A nanobody against a DUF4351 protein from Moorena

The target was a DUF4351 domain-containing protein from Moorena, possibly just one domain of it. The site was mostly helical and rich in acids, including Asp51, Asp55, Glu58, Asp62 and Asp68, alongside the aromatic Phe63, Trp72 and Phe76 and a loop residue, Lys79.

Target sequence: MQESVVYQRIIRQGLEQGKRNEVKLIIRLLNRRLGQINPQLQNQIEELSFDQLEDLGEALLDFETEVDLTNWLHQFRDK

Starting nanobody: QVQLVESVGGLVQPGDSLRLSCAASGPPYLIGHMAWFRQVPGKEREFVSHIRRNGDTNYADSVEGRFTISRDSAKRTVYLQMNTLAPEDTAAYYCAAGPIGTGRYPDPEYWVSWGQGTLVTVSS

Backbone model:
């Protein structure tokens, strides 16, 4: 029973760290591709789901400018 | 921004097969997730299938096992192979492109770009 609670905490921490690591990688790749992106866009990227971050990692290969990132993020406006 | 053009549909007999294609133009980063929907007059558009940028696919229960979605390697054209067609498959078929939302892909409101639609008629 105590092992179950500790195990669930470890799993949650691992998932949270995995997402933080993916965000860091994606931001680094975007900075390399586009130059330093503005902080508002970094905040929007940090709020993406894991699936959306993985898709961004593939889509960024087709970006040429920061506007392309903005256009890509706009797809997720509330609707 | 993204333009989608479906192939010409057709009139077929029950049990026949038909392959639809949808050619996309526009920014490549917006074309990565594509879907097929269909609509019978007087009803709402119904999800048929989608393909994610990573190649993952999902199907409506009513078509799973009979229909196959695929995409060319350039990611500009999506296909719908429709086998074992029945009269209930008669509809206007629409190609769509848009964002990936977990669990939301069956809802037509979450797809941003749409083709003009192409009619598939399966004789009764």

All structures and binding effects described here came from computational prediction, not from experiments. Numbering runs sequentially along each chain rather than by an antibody scheme. Each round mutated the nanobody and was judged against the baseline, the best design up to that point.

Round 1 put asparagine in place of Tyr29 and arginine in place of Thr102. Tyr29, in CDR1, lay against the target's Asp62, Phe63 and Trp72 and both packed and hydrogen-bonded with Asp68 and Asn71. Thr102, in CDR3, hydrogen-bonded to the target's Asp51. The pair was predicted to be strongly deleterious, and no reliable pose emerged. Losing the well-connected ring may have contributed.

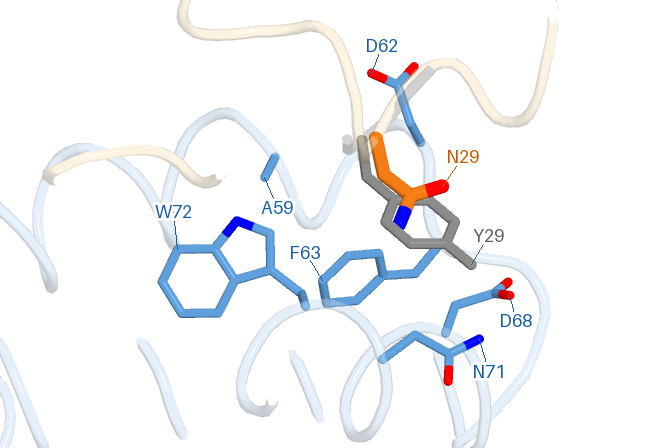
Asparagine in place of Tyr29, overlaid on the baseline pose near Phe63, Asp68 and Trp72, with the old side chain gray, the new one orange and target residues blue. Here and below, any dashes link polar atoms that lie close in one sampled model; the discussion ignores those that don't recur across predictions.

Round 2 tried glutamate in place of Leu30, which touched the target's Gln75, and proline in place of Arg53, a CDR2 residue that salt-bridged to Asp55 and rested on Glu58 and Ala59. This too was predicted to be strongly deleterious, leaving the placement uncertain. Adding an acid while removing a base probably suited this acidic surface poorly.

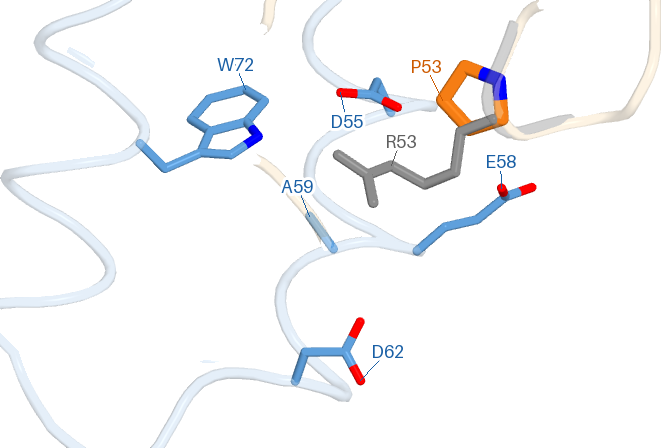
Proline in place of Arg53, overlaid on the baseline pose near Asp55, Glu58 and Ala59.

In round 3 came isoleucine in place of Arg53, the partner of the target's Asp55, and alanine in place of Gly98, which grazed Gln75. The predicted effect was severely deleterious, with no dependable pose. Isoleucine cannot form a salt bridge, though crowding from the alanine was also possible.

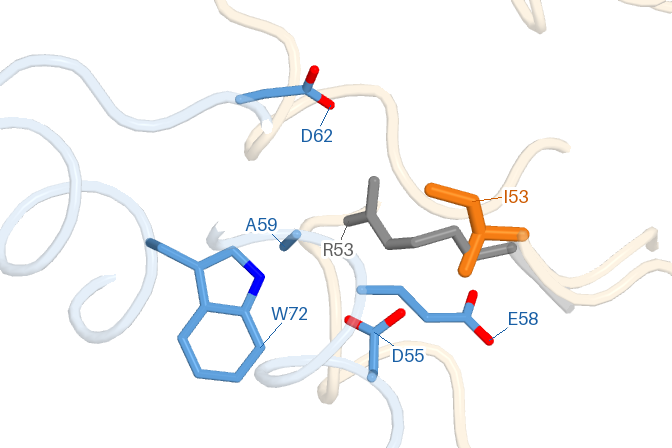
Isoleucine in place of Arg53, overlaid on the baseline pose near Asp55 and Glu58.

Round 4 tested phenylalanine in place of Tyr110, a CDR3 residue lying against the target's Lys79. It was predicted to be deleterious, and the pose became uncertain. Only a hydroxyl was removed, and the contacts did not explain the result.

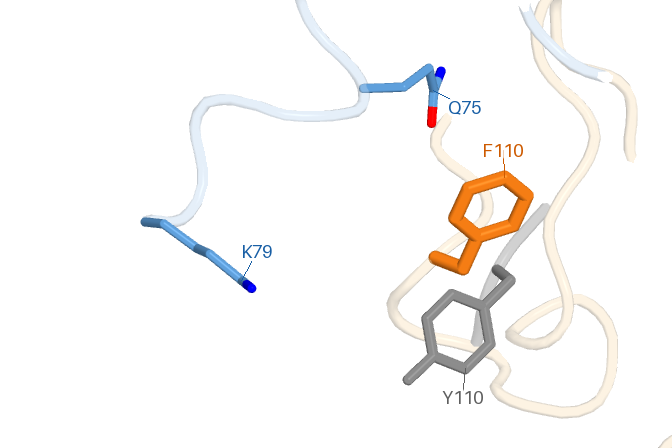
Phenylalanine in place of Tyr110, near Gln75 and Lys79.

Round 5 combined tyrosine in place of Arg53, again the partner of Asp55, with arginine in place of Ile100, which brushed the target's Gln52, Asp55 and Phe76. The prediction was strongly deleterious and gave no trustworthy arrangement. A positive charge in CDR3 apparently could not stand in for the one taken from CDR2.

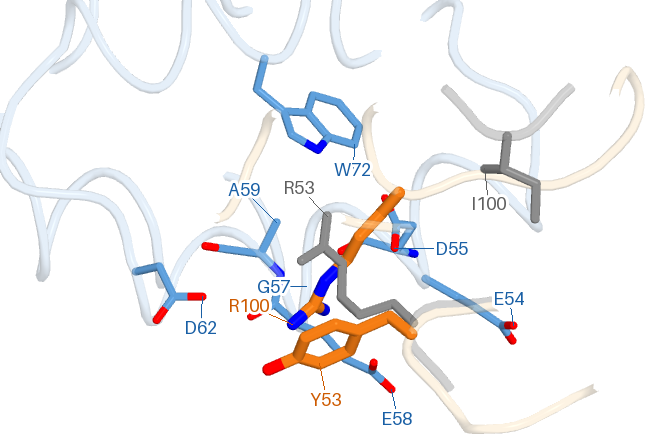
Tyrosine in place of Arg53 and arginine in place of Ile100, overlaid on the baseline pose near Asp55 and Glu58.

Round 6 introduced asparagine in place of His33, a CDR1 residue that packed against and hydrogen-bonded to the target's Asp55, and serine in place of Gly101, which had no consistent contact. Together they were predicted to be strongly beneficial and became the baseline. Asn33 kept the hydrogen bond without the packing, while Ser101 still made no lasting contact. A smaller amide may have fitted better, or serine may have steadied CDR3; neither mutation could be credited alone.

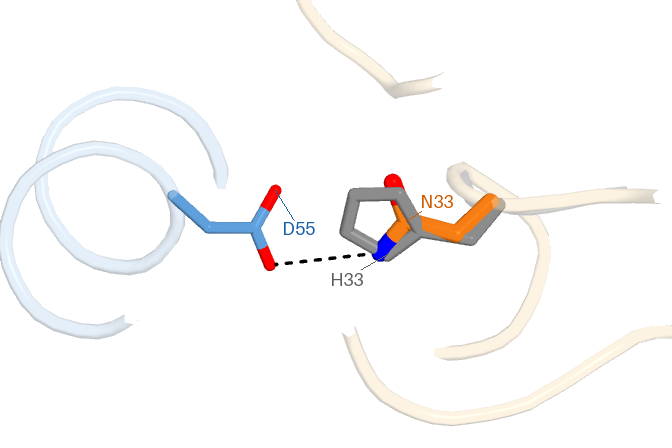
Asparagine in place of His33, beside Asp55.

Round 7 placed aspartate in place of Tyr29, removing the ring from the target's Phe63 and Trp72, and glycine in place of Leu30, the neighbor of Gln75. A heavily deleterious effect was predicted, without a credible pose. Both mutations stripped packing surface, and the aspartate probably faced repulsion from the target's Asp62 and Asp68.

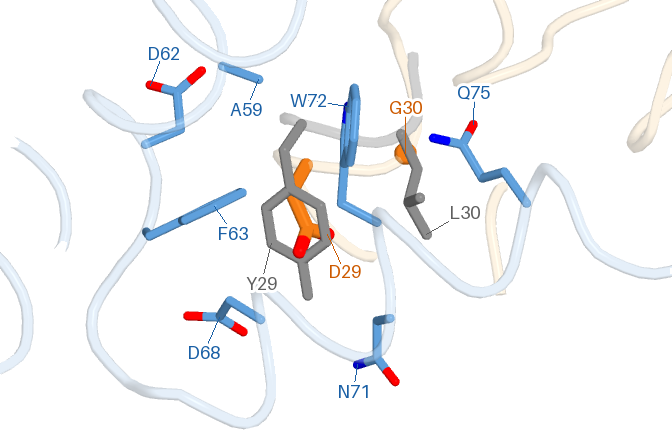
Aspartate in place of Tyr29 and glycine in place of Leu30, overlaid on the baseline pose near Asp62, Trp72 and Gln75.

Round 8 tried aspartate in place of Val112, a CDR3 residue only just reaching the target's Lys79. It was predicted to be beneficial and joined the baseline. Asp112 formed a salt bridge with Lys79, so the gain likely came from turning a marginal contact into a charge pair at a positive spot on an acidic site.

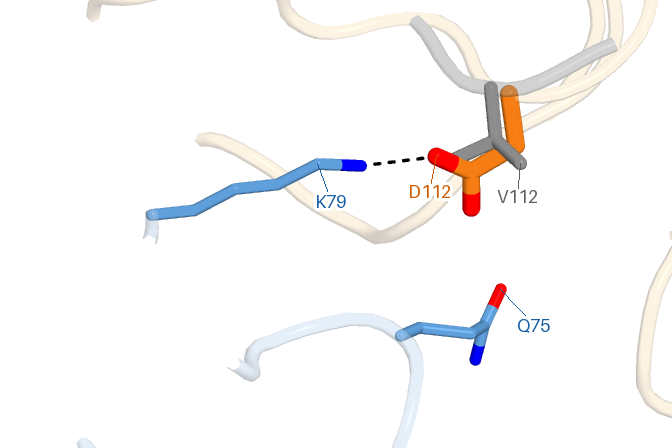
Aspartate in place of Val112, near Gln75 and Lys79.

Round 9 examined lysine in place of Thr102, which hydrogen-bonded to the target's Asp51. The mutation was predicted to be deleterious. Despite its complementary charge, Lys102 found no stable partner, and the nanobody's Ile100 left the target's Phe76 while gaining a backbone hydrogen bond to Gln52. The long, flexible side chain may have been unable to replace a short polar contact.

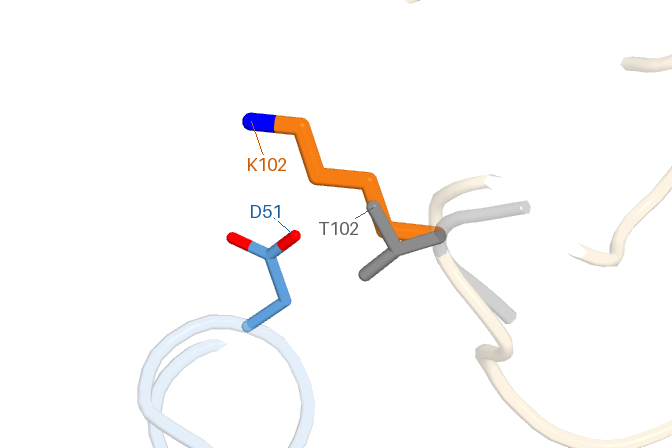
Lysine in place of Thr102, near Asp51.

Round 10 used alanine in place of Tyr29, whose ring spanned the target patch from Asp62 to Trp72. The predicted outcome was deleterious. Ala29 touched only Trp72. The nanobody's Leu30 picked up the target's Asn71 and its Asn54 reached Glu58, while its Ile100 lost Asp51. These adjustments apparently could not replace the tyrosine's packing and hydrogen bonds.

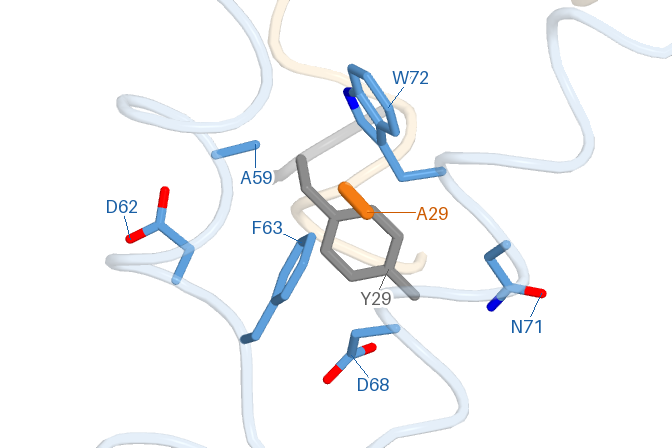
Alanine in place of Tyr29, near Phe63, Asp68, Asn71 and Trp72.

Round 11 paired aspartate in place of Thr102, the partner of the target's Asp51, with phenylalanine in place of Tyr110, which now both packed on Lys79 and hydrogen-bonded to it through the backbone. The combination was predicted to be neutral, so the baseline stood. Asp102 hydrogen-bonded to the target's Ser49, perhaps offsetting its closeness to the like-charged Asp51, and the nanobody's Ile100 shifted as in round 9. Phe110 kept the packing but not the backbone bond. Given round 4, its effect seemed to depend on context.

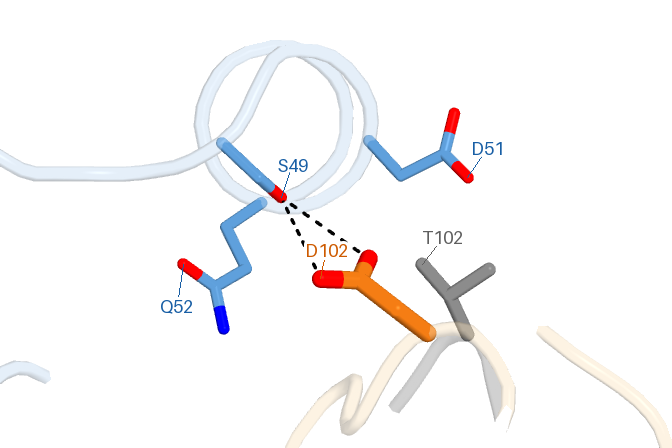
Aspartate in place of Thr102, near Ser49, Asp51 and Gln52.

Round 12 put tryptophan in place of Pro99, a CDR3 residue nestled against the target's Gln75, Phe76 and Lys79. It was predicted to be strongly deleterious. Trp99 kept Phe76 and reached Asp51 but lost Gln75 and Lys79, and the nanobody's Ile100 came off Asp51. The bulky indole probably disturbed a loop that the compact, rigid proline had held in shape.

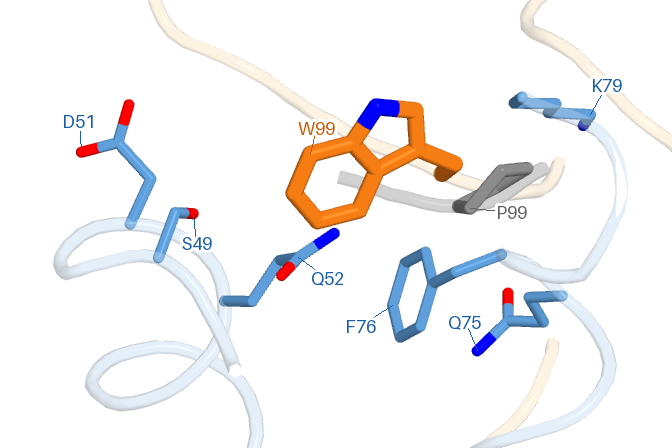
Tryptophan in place of Pro99, near Asp51, Gln75, Phe76 and Lys79.

Round 13 brought methionine in place of Leu30, which rested on the target's Gln75, and aspartate in place of Thr102, which bonded to Asp51. The prediction was neutral, and neither was kept. Met30 still met Gln75, Asp102 again bonded to the target's Ser49 near Asp51, and the nanobody's Ile100 traded Phe76 for Gln52. That shift thus accompanied neutral results too, making it an unlikely sole cause of the loss in round 9.

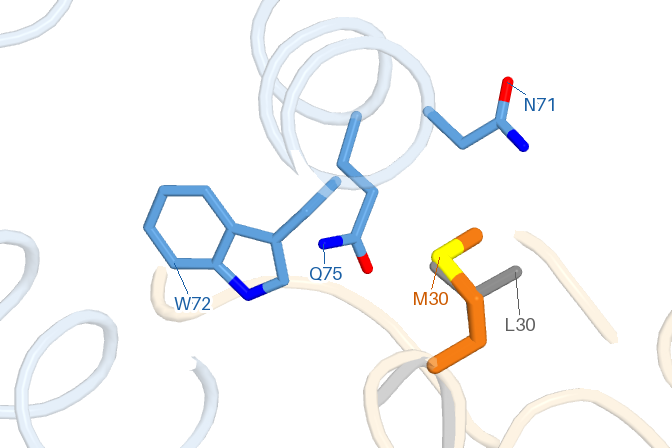
Methionine in place of Leu30, near Asn71, Trp72 and Gln75.

Round 14 isolated methionine in place of Leu30, the contact to the target's Gln75. It was predicted to be neutral and was not adopted. Met30 preserved that packing, suggesting that a similarly sized nonpolar side chain served equally well.

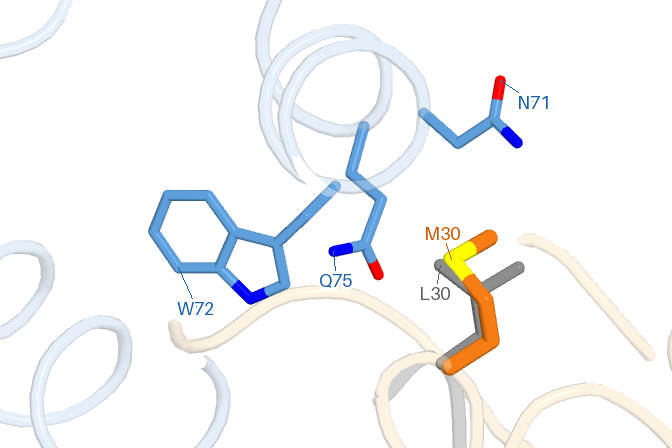
Methionine in place of Leu30, with Gln75 and nearby Asn71 and Trp72.

Round 15 tested histidine in place of Arg53, salt-bridged to the target's Asp55, and glutamine in place of Pro99, packed against Gln75, Phe76 and Lys79. The pair was predicted to be severely deleterious, and no convincing pose remained. Histidine is shorter and mostly uncharged, and glutamine lacks proline's rigidity; either could have mattered.

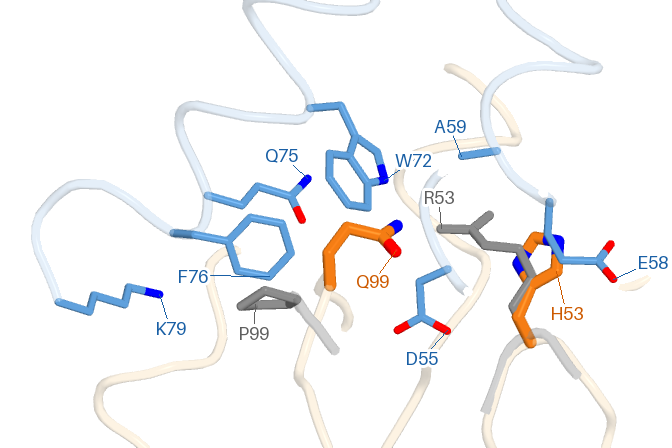
Histidine in place of Arg53 and glutamine in place of Pro99, near Asp55, Glu58, Gln75 and Phe76.

Round 16 had arginine in place of Leu30, beside the target's Gln75, and histidine in place of Asn33, hydrogen-bonded to Asp55. The predicted effect was strongly deleterious, with the binding mode unresolved. Restoring histidine may have undone part of the round 6 gain, but a charge at a nonpolar packing position was also a plausible cause.

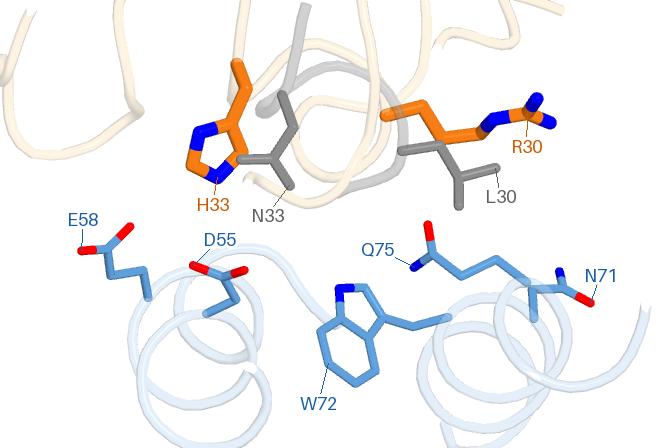
Arginine in place of Leu30 and histidine in place of Asn33, near Asp55 and Gln75.

Round 17 combined lysine in place of Tyr29, which covered the target's Phe63 and Trp72, with aspartate in place of Tyr110, which lay along Lys79. This was predicted to be strongly deleterious and yielded no reliable pose. Both new charges complemented nearby target residues, but apparently could not make up for the lost rings.

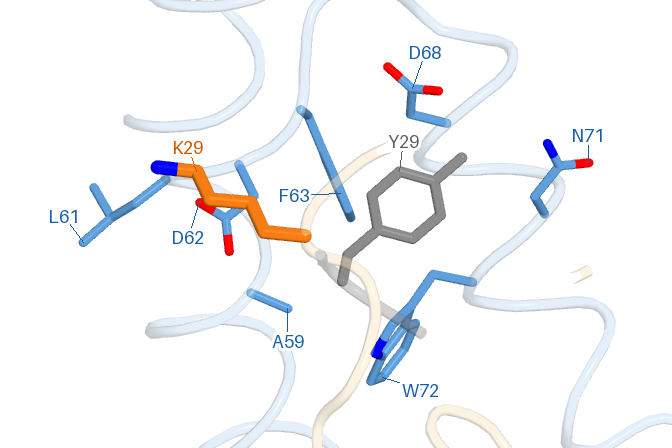
Lysine in place of Tyr29, overlaid on the baseline pose near Asp62, Phe63, Asp68 and Trp72.

Round 18 tried lysine in place of Tyr29, on that same target patch, with histidine in place of Arg53, the partner of Asp55. The prediction was again heavily deleterious, and the placement doubtful. Giving up aromatic packing and a salt bridge together was the likely reason.

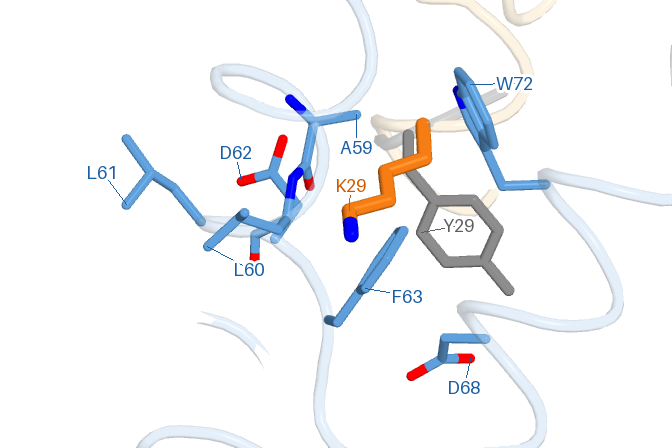
Lysine in place of Tyr29, overlaid on the baseline pose near Asp62, Phe63 and Trp72.

The best design was the round 8 baseline, carrying Asn33, Ser101 and Asp112. It was predicted to bind far better than the start, with moderate confidence in the modelled interface.

Final nanobody: QVQLVESVGGLVQPGDSLRLSCAASGPPYLIGNMAWFRQVPGKEREFVSHIRRNGDTNYADSVEGRFTISRDSAKRTVYLQMNTLAPEDTAAYYCAAGPISTGRYPDPEYWDSWGQGTLVTVSS

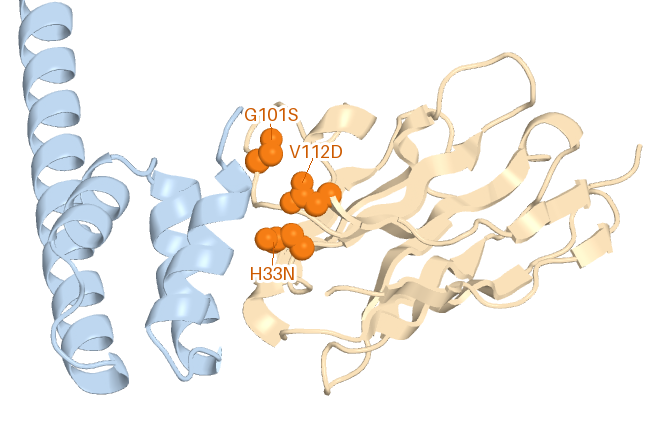
The final complex, with the target pale blue, the nanobody pale orange and side chains differing from the start as orange spheres.

Overall, the predictions favored a binder with tyrosine at 29, covering the target's Phe63 and Trp72 and hydrogen-bonding to Asp68 and Asn71. They favored arginine at 53 against the target's Asp55, although it was never replaced alone, and Asn33 together with Ser101. The binder's Arg52, paired with Asp51, and Pro28, against Asp62, went untested. Position 30 suited leucine or methionine against Gln75. In CDR3, the preferred arrangement was a compact Pro99 and a nonpolar Ile100 against the target's Phe76, a short polar residue at 102, and Tyr110 plus an acid at 112 engaging Lys79. The changes to avoid were losing the ring at 29 or the arginine at 53, adding bulk at 99, and introducing positive charge merely because the target is acidic.